# Reshaping a nanobody against the molybdopterin synthase sulfur carrier subunit

The starting design was a 113-residue nanobody that sat across several strands and loops of the molybdopterin synthase sulfur carrier subunit, touching it with all three complementarity-determining regions (CDRs). All structures and binding effects described here were computed, and none was measured in an experiment.

Target sequence: MITLLLFAELAERLNTKEMQIDASGKSLKEVKEMVKEQHEGIAHVIDQSMIAVNEEYAEGTEVLKDGDVIAFIPPVSGG

Starting nanobody: DVQLVESGGGLVQPGGSLRLSCAASESIAGAYMMAWYRQGPGEQRELVAVILMKGSTKYADSVKGRFTISRDNAKNMVYLLMSNLRPEDTAVYYCNRDLDSPWGQGTQVTVSS

Modelled complex:
């Protein structure tokens, strides 16, 4: 299980600051696409977001393991 | 709610440097991230720099290589070192915790010949 932290517009639009994702062994890019497919109305915000894994900025090829915490950090757009 | 007080702004010539400070009313040691934003005249507030709990940083392309964000958890301070300043850096600069804290009054930075 992976913990996804949400901030700003993402937390507001999804009405939560945190969710659990069954994505151990998947790449960060794959998890990003999974979340985008489940929440098409905010996919563009997710695409513009910086992504951190375990409190460090990360690349899409990083493979996630059980207990990892990822964060989508949206840009401040229109606000 | 955490209170954040920005300081260190001023009038500076192009190419100059300033260091902004952000004093927090509560411990920032547990903050996932601390950030600096800025808002120019008639513009929307934009993200300038972010520093995560473990020290990883990210910058807006417009300031990359010129600005440095840092945090001192023991002093509850966040800093933005700005160098090689340009007129387009003119803005009110705001500190924020976890992209969720109330906005402070900010500190004005003006870069003008």
């Amino acid at each position: 299980m992976i913990t996804l932290l949400l901030f700003a517009e993402l937390a507001e639009r999804l009405n939560t600051k945190e969710m659990q994702i069954d994505a151990s062994g998947k790449s960060l890019k794959e998890v990003k696409e999974m979340v985008k497919e489940q929440h098409e109305g905010i996919a563009h915000v997710i695409d513009q977001s910086m992504i951190a894994v375990n409190e460090e900025y990360a690349e899409g090829t990083e493979v996630l393991k059980d207990g990892d915490v990822i964060a989508f950090i949206p840009p401040v757009s229109g606000g | 709610d955490v209170q954040l007080v920005e300081s260190g702004g001023g009038l500076v010539q192009p190419g100059g440097s300033l260091r902004l400070s952000c004093a927090a009313s509560e411990s920032i040691a547990g903050a996932y991230m601390m950030a600096w934003y800025r808002q120019g005249p008639g513009e929307q507030r934009e993200l300038v720099a972010v520093i995560l709990m473990k020290g990883s940083t990210k910058y807006a392309d417009s300031v990359k290589g010129r600005f440095t964000i840092s945090r001192d958890n023991a002093k509850n301070m966040v800093y933005l070192l700005m160098s090689n300043l340009r007129p387009e850096d003119t803005a009110v600069y705001y500190c924020n915790r976890d992209l969720d804290s109330p906005w402070g009054q900010g500190t004005q930075v003006t870069v003008s010949s």

Residues are numbered sequentially along each chain, not by an antibody scheme. In CDR1, Tyr32 lay against the target's Leu5, Phe7, Glu55 and Ala71, and Met33 against its Phe7 and Ile73. In CDR2, Leu52, Met53, Lys54 and Ser56 lined the target's Asn54 to Tyr57 loop, while Lys58 met its Met50 and Tyr57. In CDR3, Leu99 touched target Ala8, and Asp100 formed a salt bridge with target Lys17.

Each mutant was made from the best nanobody so far, the working design, and compared with it.

## CDR1 and CDR2 around the target's Phe7, Glu55 and Tyr57

Met33Phe + Val50Pro + Met53Arg ranked higher and became the working design. Phe33 kept the contacts with target Phe7 and Ile73, and Pro50 settled against target Met50, which valine had only grazed. Arg53 added a salt bridge to target Glu55, something neutral methionine could not offer. Nanobody Leu47 and Leu99 also reached target Met50 and Ser77, respectively, although Lys54 lost a hydrogen bond to the backbone of target Asn54. Charge pairing and closer packing may both have contributed.

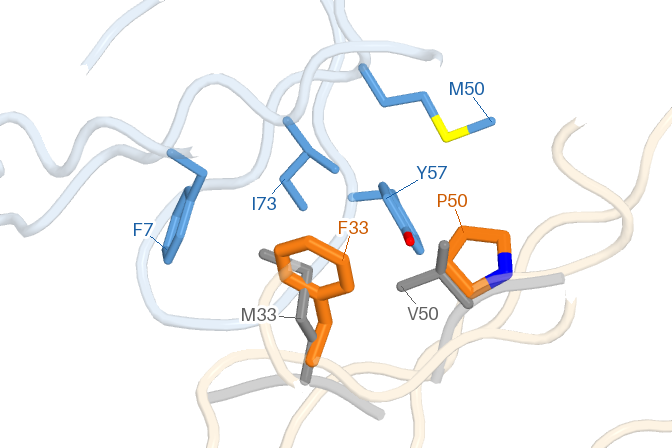
Met33Phe and Val50Pro near target Phe7, Met50, Tyr57 and Ile73, with old side chains gray, new ones orange and target residues blue. Throughout, dashed lines are the polar contacts of just the one model drawn; some don't hold up in repeat predictions, and the text doesn't count them.

Tyr32Leu + Arg53Trp brought a large predicted loss. The mutant could not be placed reliably, so its contacts were unknown. In the working design, Tyr32 covered a hydrophobic patch and hydrogen-bonded to the backbone of target Glu55. Removing its ring and hydroxyl along with the charge of Arg53 probably undermined both sites.

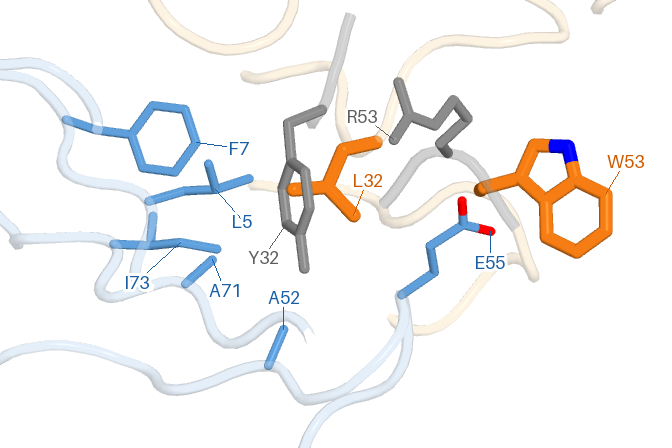
Tyr32Leu and Arg53Trp with target residues including Leu5, Phe7, Glu55 and Ala71.

Thr57Ile + Lys58Tyr left the ranking about level and was not kept. Nanobody position 57 only brushed target Tyr57 with either side chain, and Tyr58 met target Met50 and Tyr57 as lysine had. The added ring found no new partner.

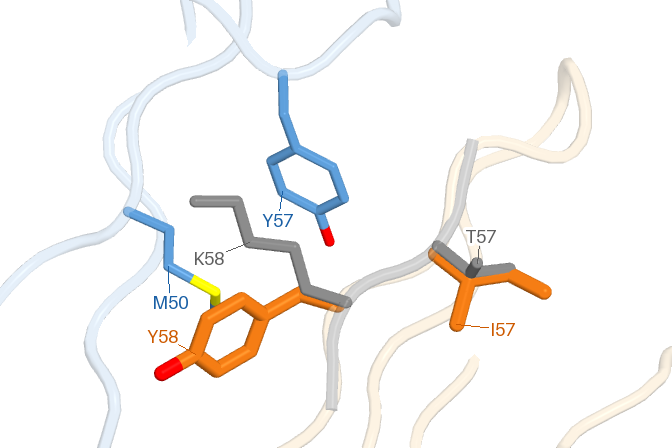
Lys58Tyr and Thr57Ile beside target Met50 and Tyr57.

With Tyr32Phe + Pro50Val + Arg53Met, the modelled interaction got weaker. Phe32 preserved the ring contacts but had no hydroxyl to bond with the backbone of target Glu55, and Met53 gave up the salt bridge to that same residue. Val50 still touched target Met50. The missing polar bonds were a plausible cause, though no single swap was isolated.

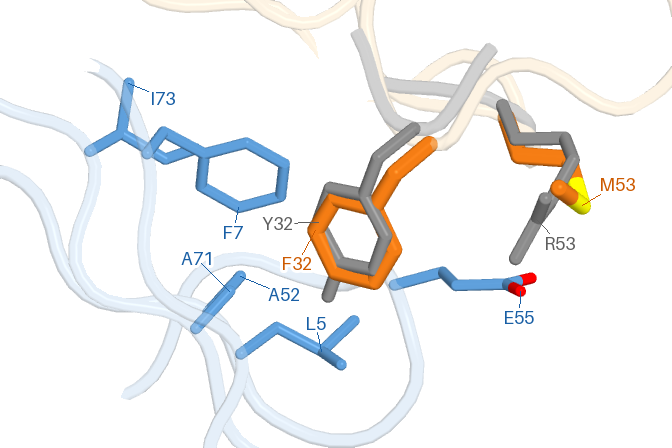
Tyr32Phe and Arg53Met near target Leu5, Phe7, Ala52 and Glu55.

Tyr32Phe + Phe33Ile + Arg53His ranked lower. The hydroxyl bond disappeared again, while Ile33 still reached target Phe7 and Ile73. His53 hydrogen-bonded to target Glu55, but histidine is mostly uncharged and probably an incomplete substitute for arginine. Farther away, nanobody Leu47 left target Met50, and Leu99 traded target Ala8 and Ser77 for Phe7.

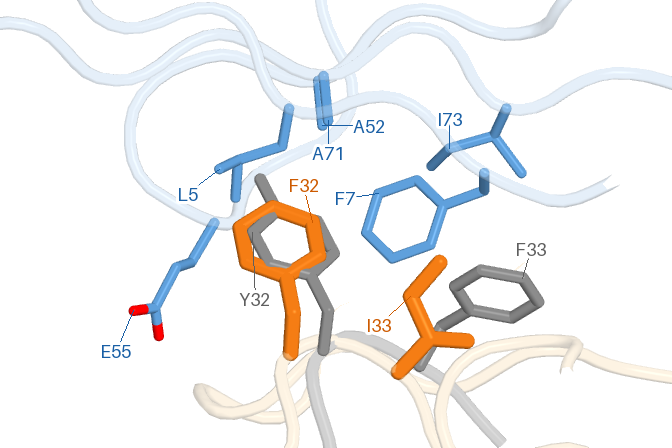
Tyr32Phe and Phe33Ile among target Leu5, Phe7, Glu55 and Ile73.

Predicted affinity was far lower for Phe33Tyr + Leu52Arg + Leu99Val. No dependable model of the complex emerged. The swaps put a hydroxyl where Phe33 had faced hydrophobic residues, introduced a long charged chain where Leu52 had fitted along target Glu55 to Tyr57, and shortened a CDR3 contact. Any of these could have disturbed the fit.

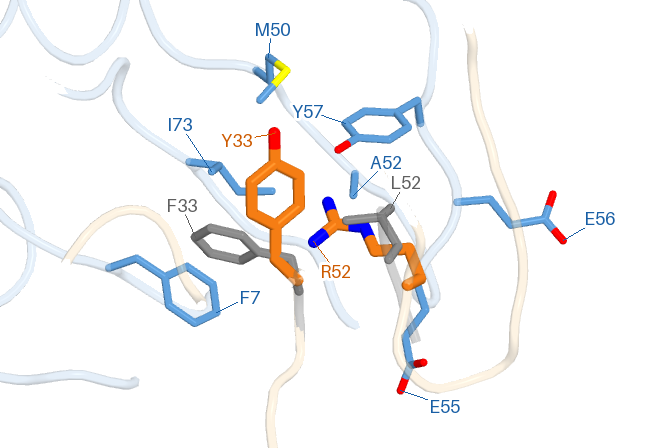
Leu52Arg and Phe33Tyr with target Phe7, Glu55, Glu56, Tyr57 and Ile73.

Gly30Asp + Ser56Ala gave a predicted gain, and both swaps were carried forward. Position 30 had no lasting contact with the target before or after, Ala56 rested on target Tyr57 as serine had, and nanobody Leu99 lost touch with target Ser77. A methyl group may suit an aromatic neighbor, but the contacts did not explain the gain.

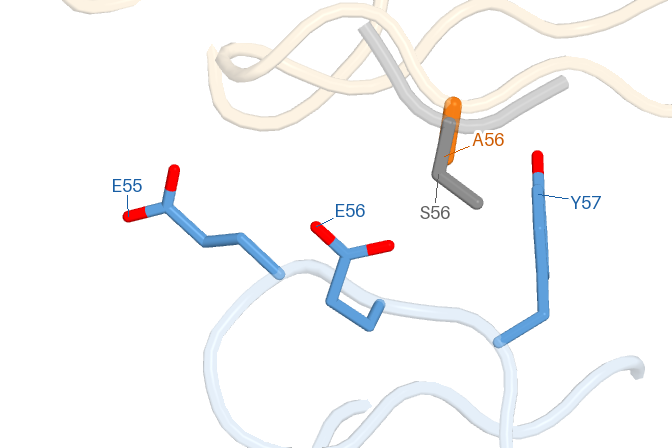
Ser56Ala beside target Glu55, Glu56 and Tyr57.

Leu52His + Arg53Tyr + Ala56Asn ranked far lower. Its placement on the target was too uncertain to read contacts from. Making two nonpolar side chains polar while removing the positive charge facing target Glu55 likely spoiled the match between CDR2 and that loop.

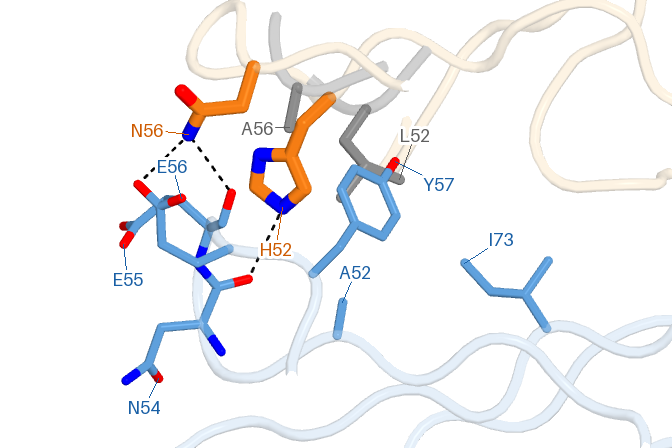
Leu52His and Ala56Asn along target Asn54, Glu55, Glu56 and Tyr57.

Tyr32Phe + Pro50Val + Ala56Ser was expected to hurt binding. All three positions kept their neighbors, but position 32 lost its hydrogen bond to the backbone of target Glu55. Since Arg53 was retained this time, the result suggested that at least one of Tyr32, Pro50 and Ala56 mattered in its own right.

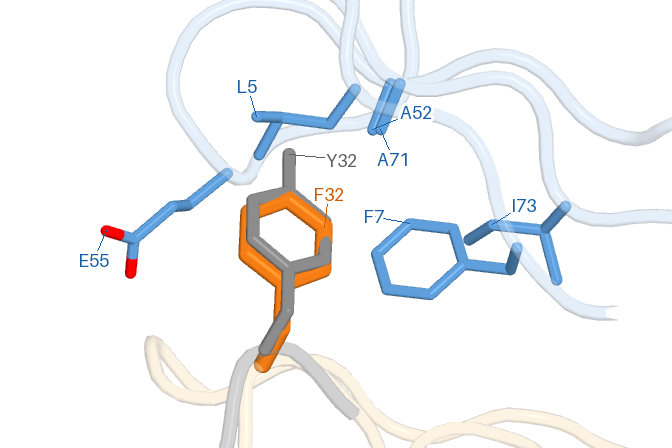
Tyr32Phe surrounded by target Leu5, Phe7, Glu55 and Ala71.

## CDR3, CDR2 and the adjoining framework

Leu52Gln + Asp98Gln + Asp100Gly made the modelled interaction much weaker. Gln52 gained a hydrogen bond to target Tyr57 but lost contact with target Glu56, and Gln98 stayed against target Phe7. Gly100, lacking a side chain, forfeited the salt bridge to target Lys17. The new hydrogen bond apparently could not repay what was removed.

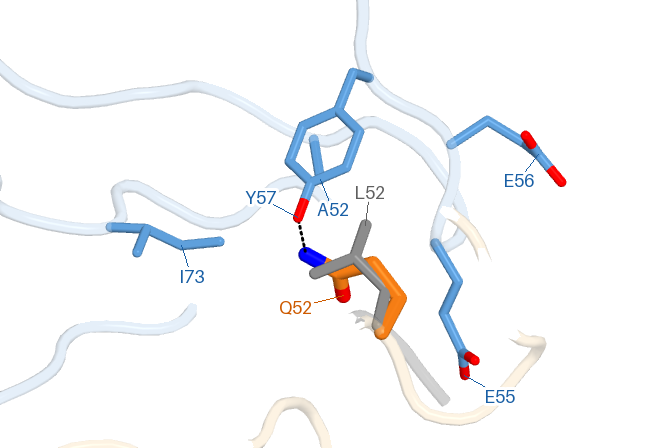
Leu52Gln next to target Glu55, Glu56 and Tyr57.

Leu99Gly raised the predicted affinity and joined the working design. Leucine had pressed against target Ala8 and Pro74, whereas glycine hardly reached Ala8. The new contacts appeared in the nanobody framework: Tyr37 met target Ser77, and Arg45 and Leu47 formed backbone-to-backbone hydrogen bonds with target Ser77 and Pro75, respectively. As the only swap, glycine could take the credit. Removing the side chain probably made room for the target's C-terminal tail to lie along the framework.

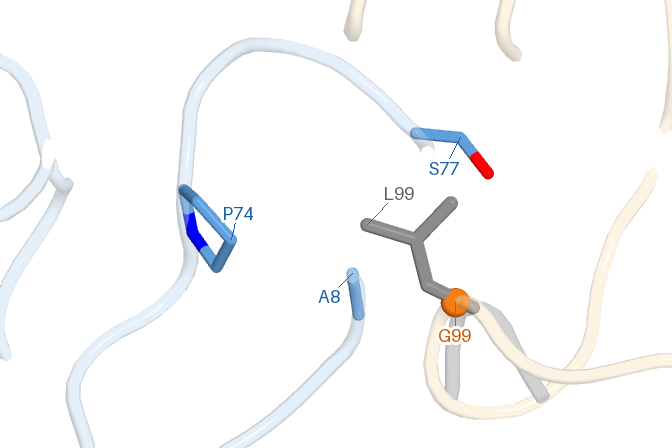
Leu99Gly near target Ala8, Pro74 and Ser77.

Pro50Val + Asp98Asn + Asp100Glu produced a predicted loss. Val50 stayed on target Met50 but lacked the backbone hydrogen bond to target Tyr57 now seen with proline. Asn98 still touched target Phe7, and Glu100 still paired with target Lys17. Proline's rigid ring may have held the backbone in a useful shape, although the CDR3 swaps could also have been costly.

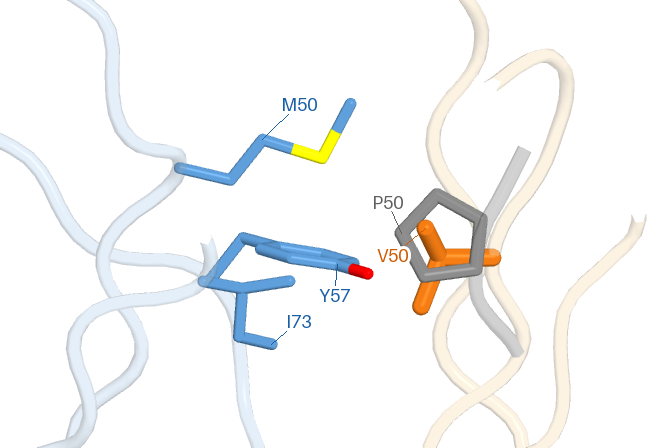
Pro50Val with target Met50, Tyr57 and Ile73.

Pro50Lys + Arg53Pro + Thr57Ser fell far down the ranking. Lys50 touched target Ile73 in place of Met50 and Tyr57, Pro53 could not form the salt bridge to target Glu55, and Ser57 remained peripheral. The tail contacts of nanobody Tyr37, Arg45 and Leu47 also vanished, suggesting that disruption in CDR2 had spread across the interface.

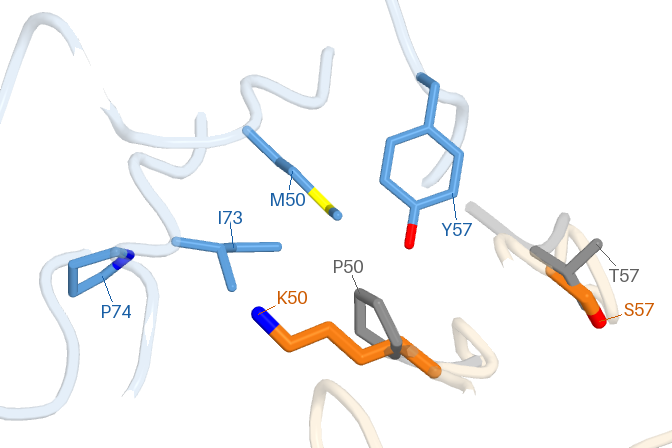
Pro50Lys and Thr57Ser near target Met50, Tyr57, Ile73 and Pro74.

Asp98Asn + Gly99Asp was expected to hurt binding badly. Asn98 remained on target Phe7, Asp99 touched target Ala8 and Ser77, and nanobody Arg45 gained packing against Ser77. These added contacts did not account for the loss. One possibility was that a charged side chain fitted poorly in the space glycine had left by the tail.

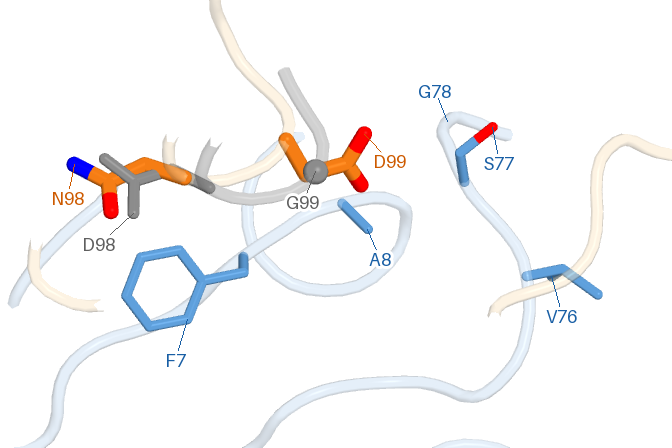
Gly99Asp and Asp98Asn with target Phe7, Ala8, Val76, Ser77 and Gly78.

For Phe33Val + Ala56Tyr + Asp100Glu, predicted affinity dropped sharply. The smaller Val33 kept target Phe7 but no longer reached Ile73. Tyr56 added contact with target Glu56, and Glu100 lay against target Lys17 with the salt bridge intact. An underfilled hydrophobic patch was one plausible cost, and excess bulk at position 56 another.

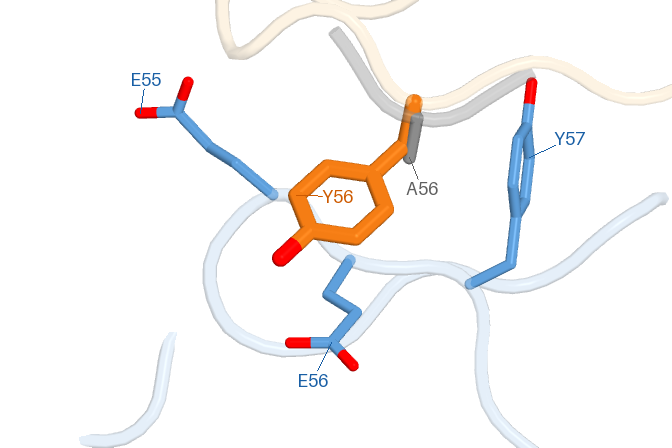
Ala56Tyr beside target Glu55, Glu56 and Tyr57.

Arg53Tyr + Lys54His + Asp98Arg led to a large predicted loss. Tyr53 and His54 both touched target Glu55, but the salt bridge was gone. Arg98 brought a positive charge close to target Lys17, which lost its pairing with nanobody Asp100. New hydrogen bonds formed to the target backbone, including at Leu6, Ala8 and Gly78, yet the poorer charge match seemed to outweigh them.

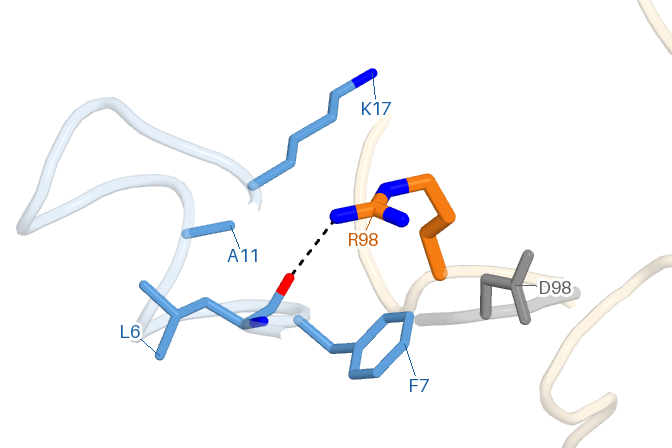
Asp98Arg among target Leu6, Phe7, Ala11 and Lys17.

## The whole interface

The best design carried Gly30Asp + Met33Phe + Val50Pro + Met53Arg + Ser56Ala + Leu99Gly. It ranked far higher than the starting nanobody, and its interface was predicted with moderate confidence.

Final nanobody: DVQLVESGGGLVQPGGSLRLSCAASESIADAYFMAWYRQGPGEQRELVAPILRKGATKYADSVKGRFTISRDNAKNMVYLLMSNLRPEDTAVYYCNRDGDSPWGQGTQVTVSS

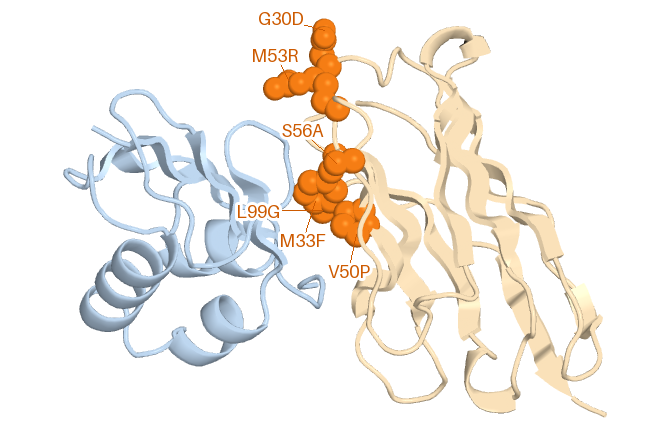
The final complex, with the target pale blue, the nanobody pale orange and side chains that differ from the start as orange spheres.

Because most swaps came in groups, preferences at individual positions remain inferences. The predictions favored aromatic side chains, Tyr32 and Phe33, over the target's hydrophobic patch of Leu5, Phe7, Ala71 and Ile73. They favored nonpolar Pro50, Leu52 and Ala56 along the target's Met50 and its Glu55 to Tyr57 loop. They also favored complementary charges, with Arg53 facing target Glu55 and Asp100 facing target Lys17, and a glycine at position 99 that apparently let the target's tail reach the framework backbone.

The same predictions argued against shrinking the CDR1 rings, making nanobody position 52 polar, replacing Pro50 or giving up either of those salt bridges. They also disfavored a bulky or charged side chain at position 99 and a positive charge near target Lys17, even when such swaps added contacts.